Substitutions in a nanobody against ComFB

The target was competence protein ComFB from unclassified Spirochaetota.

Target sequence: MGLEDKYDLEKLRNRTMELVLKKIEKLMEERDDFCKCENCILDLVAYTLNHVKPFYMTSLLGPLDGGKKEKRIELEIDLAIKGGLKRIKEHPHHEDNKNISKYD

Starting nanobody, numbered sequentially along the chain: QWQLVESGGGLVQAGGSLRLSCTASGFTGEPILMGWYRQTAGNEREWVAFILLLGTAGYADSVKGRFTISRDNAKNTVYLQMNSLKPEDTAVYYCAAKQIIRRSGRYQVVRYWGQGTPVTVSS

This is the structural model for those sequences.
């Protein structure tokens, strides 16, 4: 019997994932210098998430440190996004529709 | 168990419109991305459009300006409004959902497919 069988894990938030998604969607609205096809965007999201530490929290606790850890995580996200943008520019993933990607 | 159920396909004359729907159920958490692909006989599936959790959308060049994707998170449903349809839009349209899961300490994207809904555009 695992934790997910006994406890409501939906109350457990991965704040890093939330911030990454918000930042990438905002980037898509503000910049036109990178590919926005589905595969390139998913590669950017996955790259970014794999280069930043997760930060789990519950809705009841909020940011107890005045948001200091969250600001540190945002800096890490910005760096990871920069790396991810370079990666998708150098290794675009536009051809996934021809071969059904490894994410399948 | 998860499901993706497409509806709204059918026969329409060139220049006409159709609205496809895809309802998601049974997923543990919201898919970060939902979208549409299409496939003609003997060919690979072709990406058409996607929509992200917060509403940002992307389109293939071949449908940009004619198709609009939208999502109603309260109903867990994604729509594809297809206007100014052309015979080359004839295909089976598949809904796709993508989740990010964590396996073995890493985030991975998992893709799920619907059963497809056929669309025929006659000249």
């Amino acid at each position: 019997m695992g934790l997910e069988d006994k406890y409501d894990l939906e109350k457990l938030r991965n704040r890093t994932m939330e911030l990454v998604l918000k930042k990438i969607e905002k980037l898509m609205e503000e910049r036109d210098d990178f590919c926005k096809c589905e595969n390139c965007i998913l590669d950017l999201v996955a790259y970014t998430l794999n280069h930043v530490k997760p930060f789990y929290m519950t809705s009841l606790l909020g940011p107890l440190d005045g948001g200091k850890k969250e600001k540190r995580i945002e800096l890490e996200i910005d760096l990871a996004i920069k790396g991810g943008l370079k990666r998708i520019k150098e290794h675009p993933h536009h051809e996934d529709n021809k071969n059904i990607s490894k994410y399948d | 168990q998860w499901q993706l159920v497409e509806s709204g396909g059918g026969l329409v004359q060139a220049g006409g419109s159709l609205r496809l729907s895809c309802t998601a159920s049974g997923f543990t958490g919201e898919p970060i991305l939902m979208g549409w692909y299409r496939q003609t006989a003997g060919n690979e599936r072709e990406w058409v459009a996607f929509i992200l959790l917060l509403g940002t959308a992307g389109y293939a060049d071949s449908v940009k300006g004619r198709f609009t994707i939208s999502r109603d998170n309260a109903k867990n449903t994604v729509y594809l409004q297809m206007n100014s349809l052309k015979p080359e839009d004839t295909a089976v349209y598949y809904c796709a959902a993508k989740q990010i899961i964590r396996r073995s300490g890493r985030y991975q994207v998992v893709r799920y497919w619907g059963q497809g809904t056929p669309v025929t555009v006659s000249s």

All structures and outcomes described here were predicted by computation, and none was measured in an experiment.

The first variant combined F50Y and L52Y in CDR2 and was predicted to be harmful. These substitutions added a hydroxyl to one ring and replaced a leucine with a bulkier aromatic. Neither design could be placed reliably on the target, so contacts offered no explanation. The starting nanobody remained the template, the design on which further variants were built.

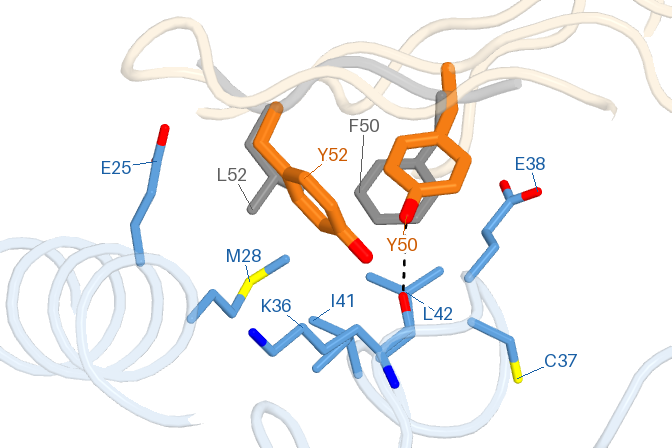
F50Y and L52Y near target Glu25, Met28, Glu38 and Ile41, with old side chains gray, new ones orange and target residues blue. These views use one predicted model apiece and draw its polar contacts as dashes; a bond that most other predictions lack is treated as absent in the text.

Pairing I32T in CDR1 with L52K was also predicted to be harmful. Both made a hydrophobic side chain more polar, but the binding arrangement stayed uncertain and neither could be singled out.

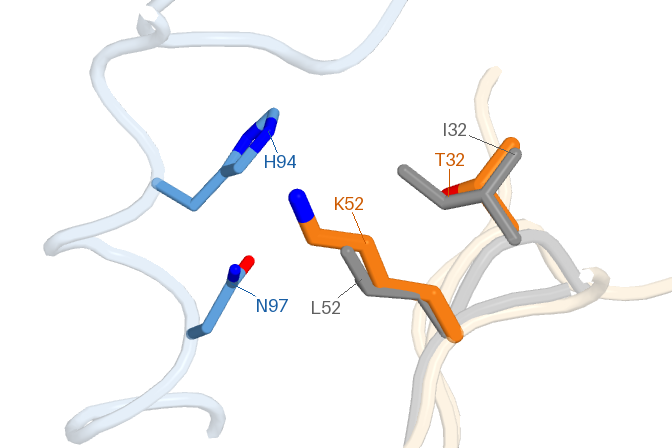
I32T and L52K, with the old binder laid onto the new pose and target His94 and Asn97 shown.

V109R in CDR3 was predicted to be harmless. Exchanging a small branched side chain for a long, positive one left the nanobody's placement unresolved, and the template stood.

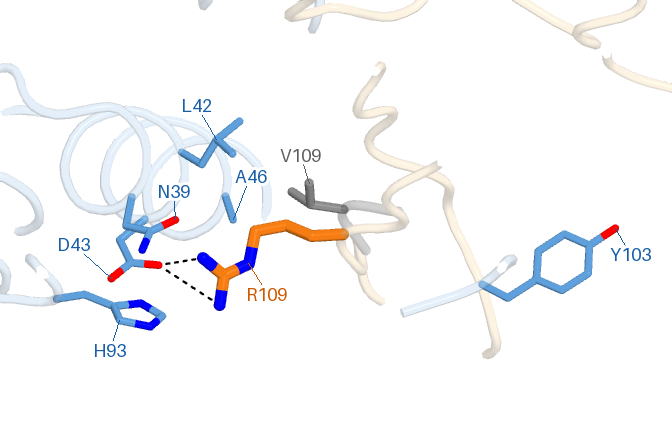
V109R with target Leu42, Asp43 and Ala46.

At the same position, V109I was predicted to be helpful. The nanobody now took up a well-defined pose, with its Ile109 against Leu42 on a target helix. Isoleucine is one carbon larger than valine and, unlike arginine, nonpolar, which probably suited it to this hydrophobic partner. This variant became the template.

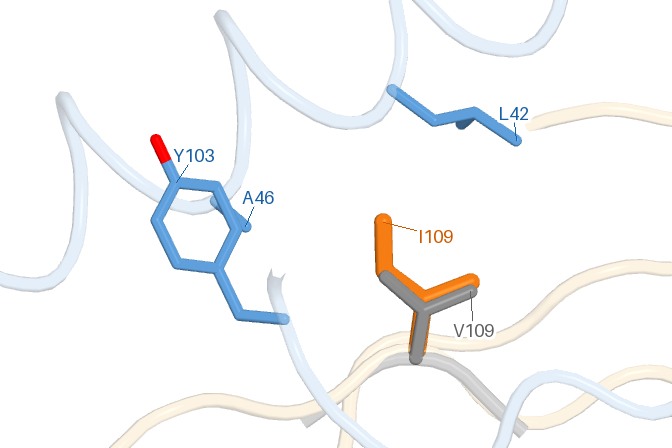
V109I with target Leu42, Ala46 and Tyr103.

R111D, a charge reversal in CDR3, came out as harmless in the prediction. Arg111 had only grazed target Glu38 and Asn99, and aspartate similarly grazed target Asn99 and Ile100. Elsewhere, binder Thr56 gained a hydrogen bond to target Glu29, while target Glu38 lost its bonds to binder Trp47 and Lys98, and target Glu25 lost one to the binder's Gly55 backbone. With no net benefit, the substitution was not kept.

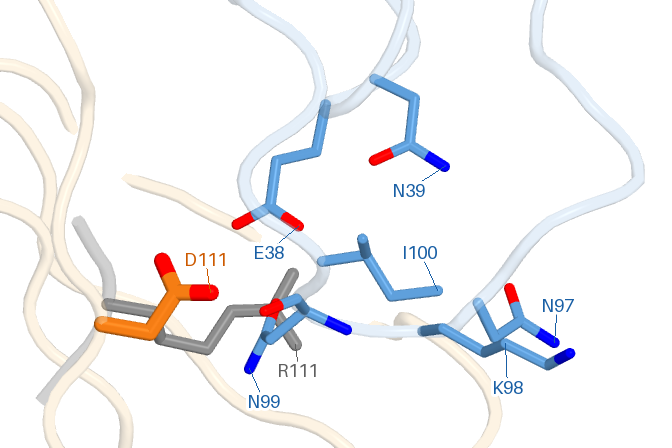
R111D with target Glu38, Asn99 and Ile100.

The CDR3 substitution R106T was predicted to make no real difference. Arginine had rested against target Asn50, which the shorter threonine scarcely reached, suggesting that this contact mattered little. The template retained Arg106.

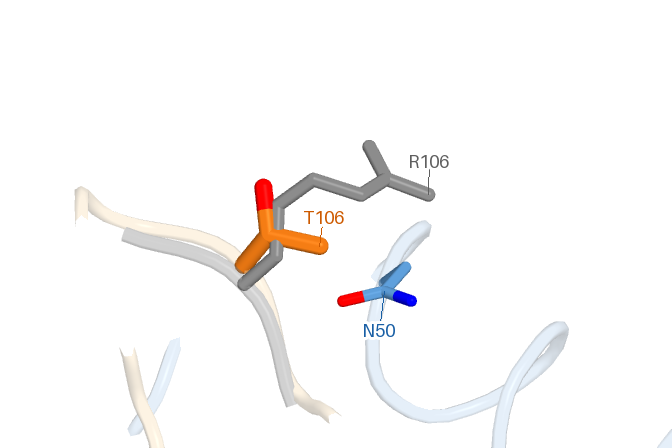
R106T with target Asn50.

The prediction for I32M was neutral. Ile32 had contacted target Leu21, and the longer, flexible methionine also reached Leu42 and Val45. Binder Ile100 gained contact with target Leu21, but binder Tyr107 left target Met17. The gains and losses may have cancelled, and Ile32 stayed.

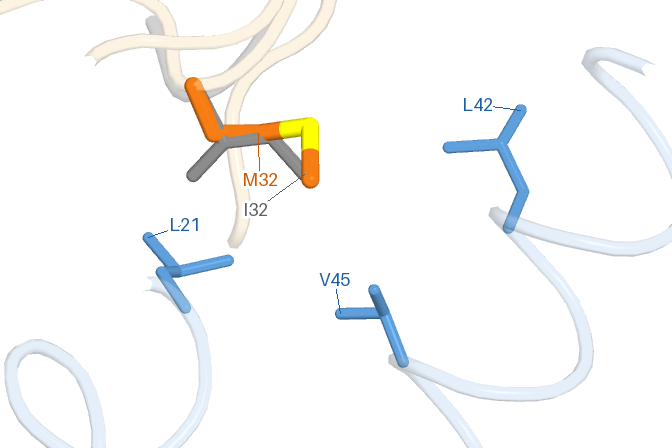
I32M with target Leu21, Leu42 and Val45.

Y107D in CDR3 was predicted to be very harmful. Tyr107 had lain against target Met17, Leu49 and Asn50, hydrogen bonding to Asn14 and making a backbone hydrogen bond with Asn50. With aspartate, no dependable pose remained. A short, charged side chain presumably could not cover the largely nonpolar surface beneath the ring.

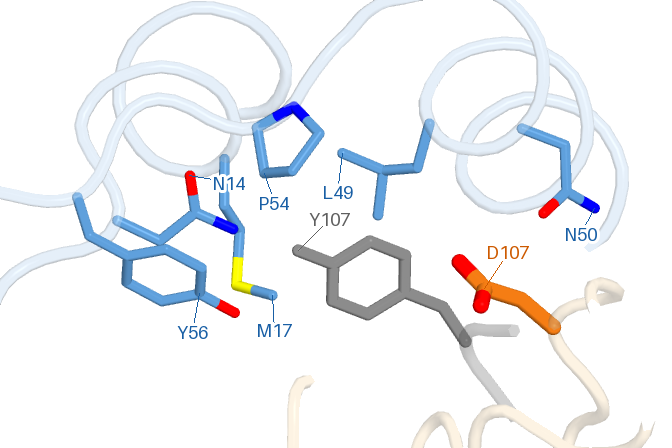
Y107D with target Asn14, Met17, Leu49 and Asn50.

L54F in CDR2 was predicted to be very helpful. Leucine had contacted target Lys22 and Glu25. Phenylalanine kept both, along with a backbone hydrogen bond to Glu25, and extended to Glu18 and Leu21 on the same helix. The broad ring probably covered more of Leu21 and the carbon stems of its charged neighbours.

The pose shifted as well, bringing binder Leu52 against target Ile41 and binder Leu53 against target Leu21. The predicted gain came even though binder Tyr107 lost target Asn14 and Met17, and binder Arg102 approached the like-charged target Arg13. L54F joined V109I in the template.

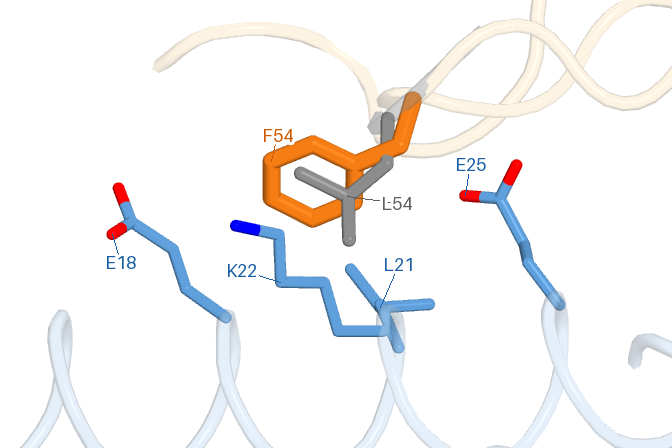
L54F with target Glu18, Leu21, Lys22 and Glu25.

R106K was predicted to be harmless. Lysine preserved the positive charge but only brushed target Asn50, where arginine had made fuller contact. As with threonine, loosening this contact seemed unimportant, and the template was unchanged.

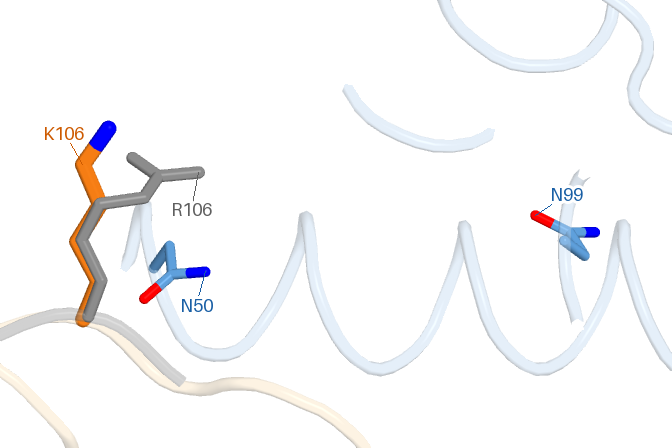
R106K with target Asn50 and Asn99.

A strongly harmful effect was predicted for L52E. Leu52 had nestled among target Glu25, Met28 and Ile41, whereas the variant could not be positioned with confidence. A carboxylate would likely be unwelcome between two hydrophobic residues and another negative charge.

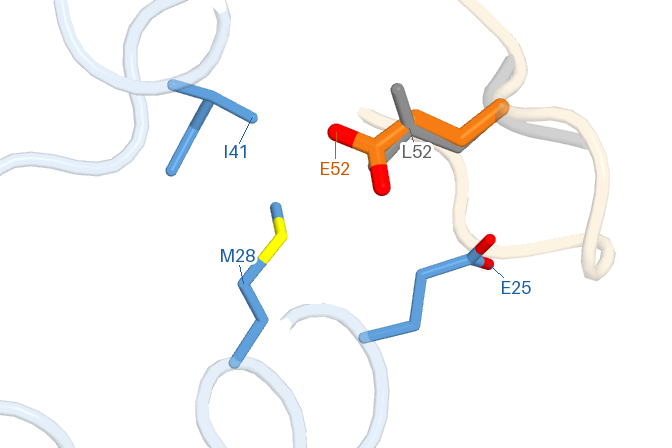
L52E laid onto the template's pose, with target Glu25, Met28 and Ile41.

R102F in CDR3 was predicted to be harmless. Phenylalanine kept the contact with target Arg13 while removing the neighbouring positive charge, and in a shifted pose binder Tyr107 also met Arg13. Relieving the repulsion was apparently not enough to help, so the variant was set aside.

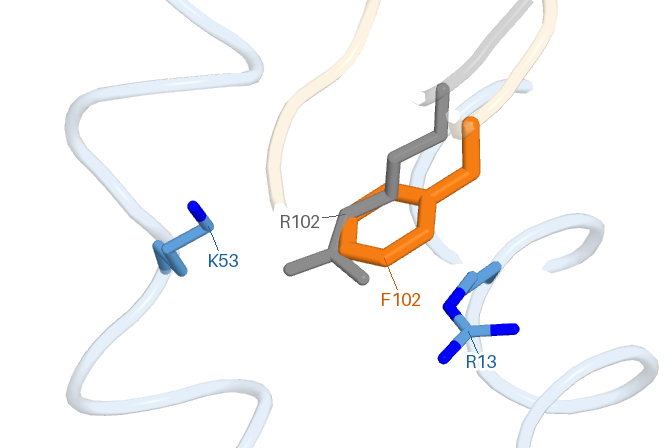
R102F with target Arg13 and Lys53.

For L53K in CDR2, the predicted effect was harmful. Leucine had packed against target Leu21, but lysine only skimmed Leu21 and Glu25. As the nanobody moved, its Tyr37 and Trp47 gained packing around target Glu38, while its Leu52 lost target Ile41 and its Phe54 lost target Glu18. Poorer CDR2 packing plausibly outweighed the new framework contacts.

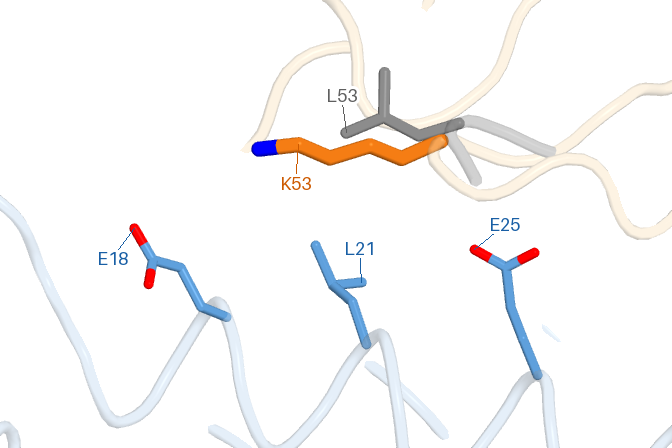
L53K with target Glu18, Leu21 and Glu25.

L52V was predicted to be very harmful. Leucine's contacts with target Glu25, Met28 and Ile41 gave way to an uncertain pose. Valine is nonpolar too, but shorter and branched nearer the backbone, so the site appeared to need reach and shape as well as hydrophobicity.

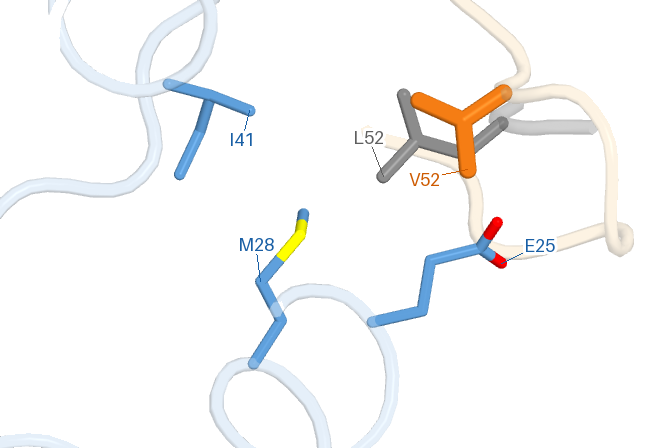
L52V with target Glu25, Met28 and Ile41.

Together, I100V and R102W in CDR3 were predicted to be helpful. The smaller valine retained isoleucine's contacts with target Met17 and Leu49. Tryptophan lay against target Arg13 without arginine's like charge, and binder Tyr107 also reached Arg13. Since R102F had made similar contacts without benefit, charge removal alone was an unlikely explanation. The larger indole may have suited Arg13 better, or valine may have fitted more easily, but neither substitution was tried alone. Both entered the template.

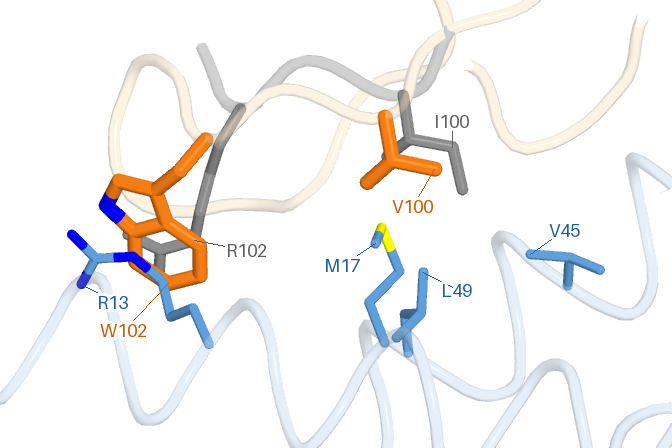
I100V and R102W with target Arg13, Met17, Val45 and Leu49.

The combination of L33K in CDR1 and L53Q was predicted to be severely harmful. Leu33 had contacted target Glu38 and Leu42, while Leu53 had covered target Leu21 and made a backbone hydrogen bond with Glu25. The variant had no reliable placement, perhaps because polar groups replaced the partners of two target leucines. The share due to each substitution was unknown.

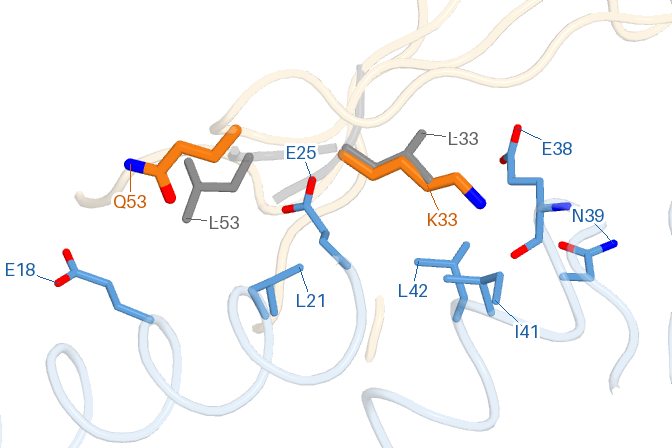
L33K and L53Q laid onto the template's pose, with target Leu21, Glu25, Glu38 and Leu42.

L52H with F54V was likewise predicted to be very harmful. The pose became uncertain once polar histidine replaced the leucine beside target Met28 and Ile41, and small valine replaced the ring spanning target Glu18 to Glu25. Earlier variants suggested that either change could have contributed.

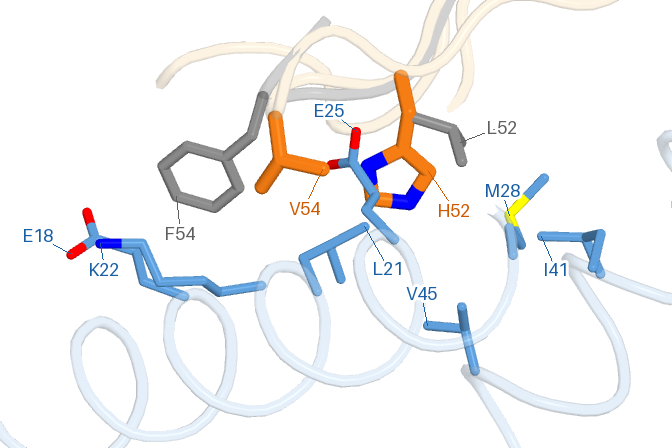
L52H and F54V laid onto the template's pose, with target Glu18, Leu21, Glu25, Met28 and Ile41.

Y107L was predicted to be harmful. Tyrosine had contacted target Arg13, Leu49 and Asn50, with a backbone hydrogen bond to Asn50. In a shifted pose, leucine kept only Leu49. It cost less than aspartate had in an earlier template, suggesting that a nonpolar side chain could do part of the ring's work.

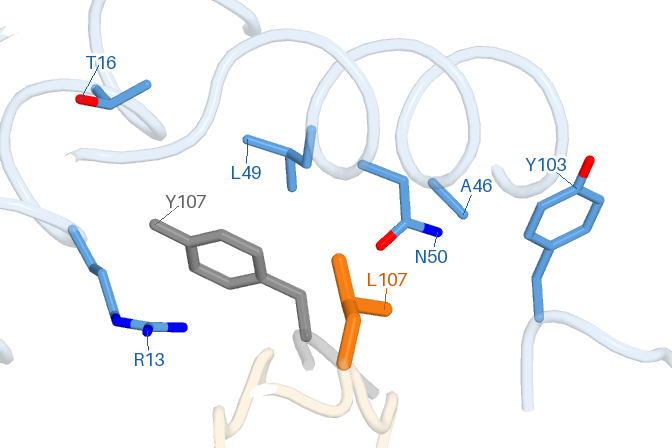
Y107L with target Arg13, Leu49 and Asn50.

The best design overall carried L54F, I100V, R102W and V109I. It was predicted to be far better than the start, with a confidently modelled interface.

Final sequence: QWQLVESGGGLVQAGGSLRLSCTASGFTGEPILMGWYRQTAGNEREWVAFILLFGTAGYADSVKGRFTISRDNAKNTVYLQMNSLKPEDTAVYYCAAKQVIWRSGRYQIVRYWGQGTPVTVSS

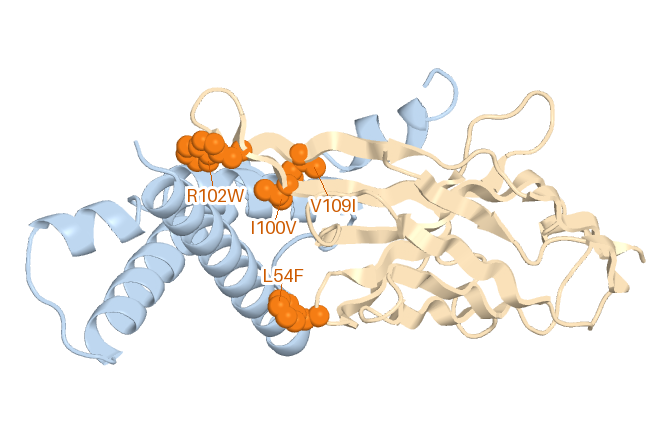
The final complex, with ComFB pale blue, the nanobody pale orange and the side chains from L54F, I100V, R102W and V109I as orange spheres.

The predictions favored well-fitted nonpolar side chains against the ComFB helices. In CDR2, these were leucine at 52 against target Met28 and Ile41, leucine at 53 against target Leu21, and phenylalanine at 54 along that same helix, with backbone hydrogen bonds tying binder positions 53 to 56 to target Glu25. In CDR3, they were isoleucine at 109 against target Leu42 and Ala46, tyrosine at 107 across target Arg13, Leu49 and Asn50, and the pairing of Val100 with Trp102. Binder Leu33, Tyr37, Phe50 and Lys98 surrounded target Glu38, although their individual contributions were not isolated.

The substitutions tried at binder positions 106 and 111 made little difference. The predictions disfavored charged residues at 52, 53 or 107, a shorter side chain at 52, and loss of the aromatic ring at 107.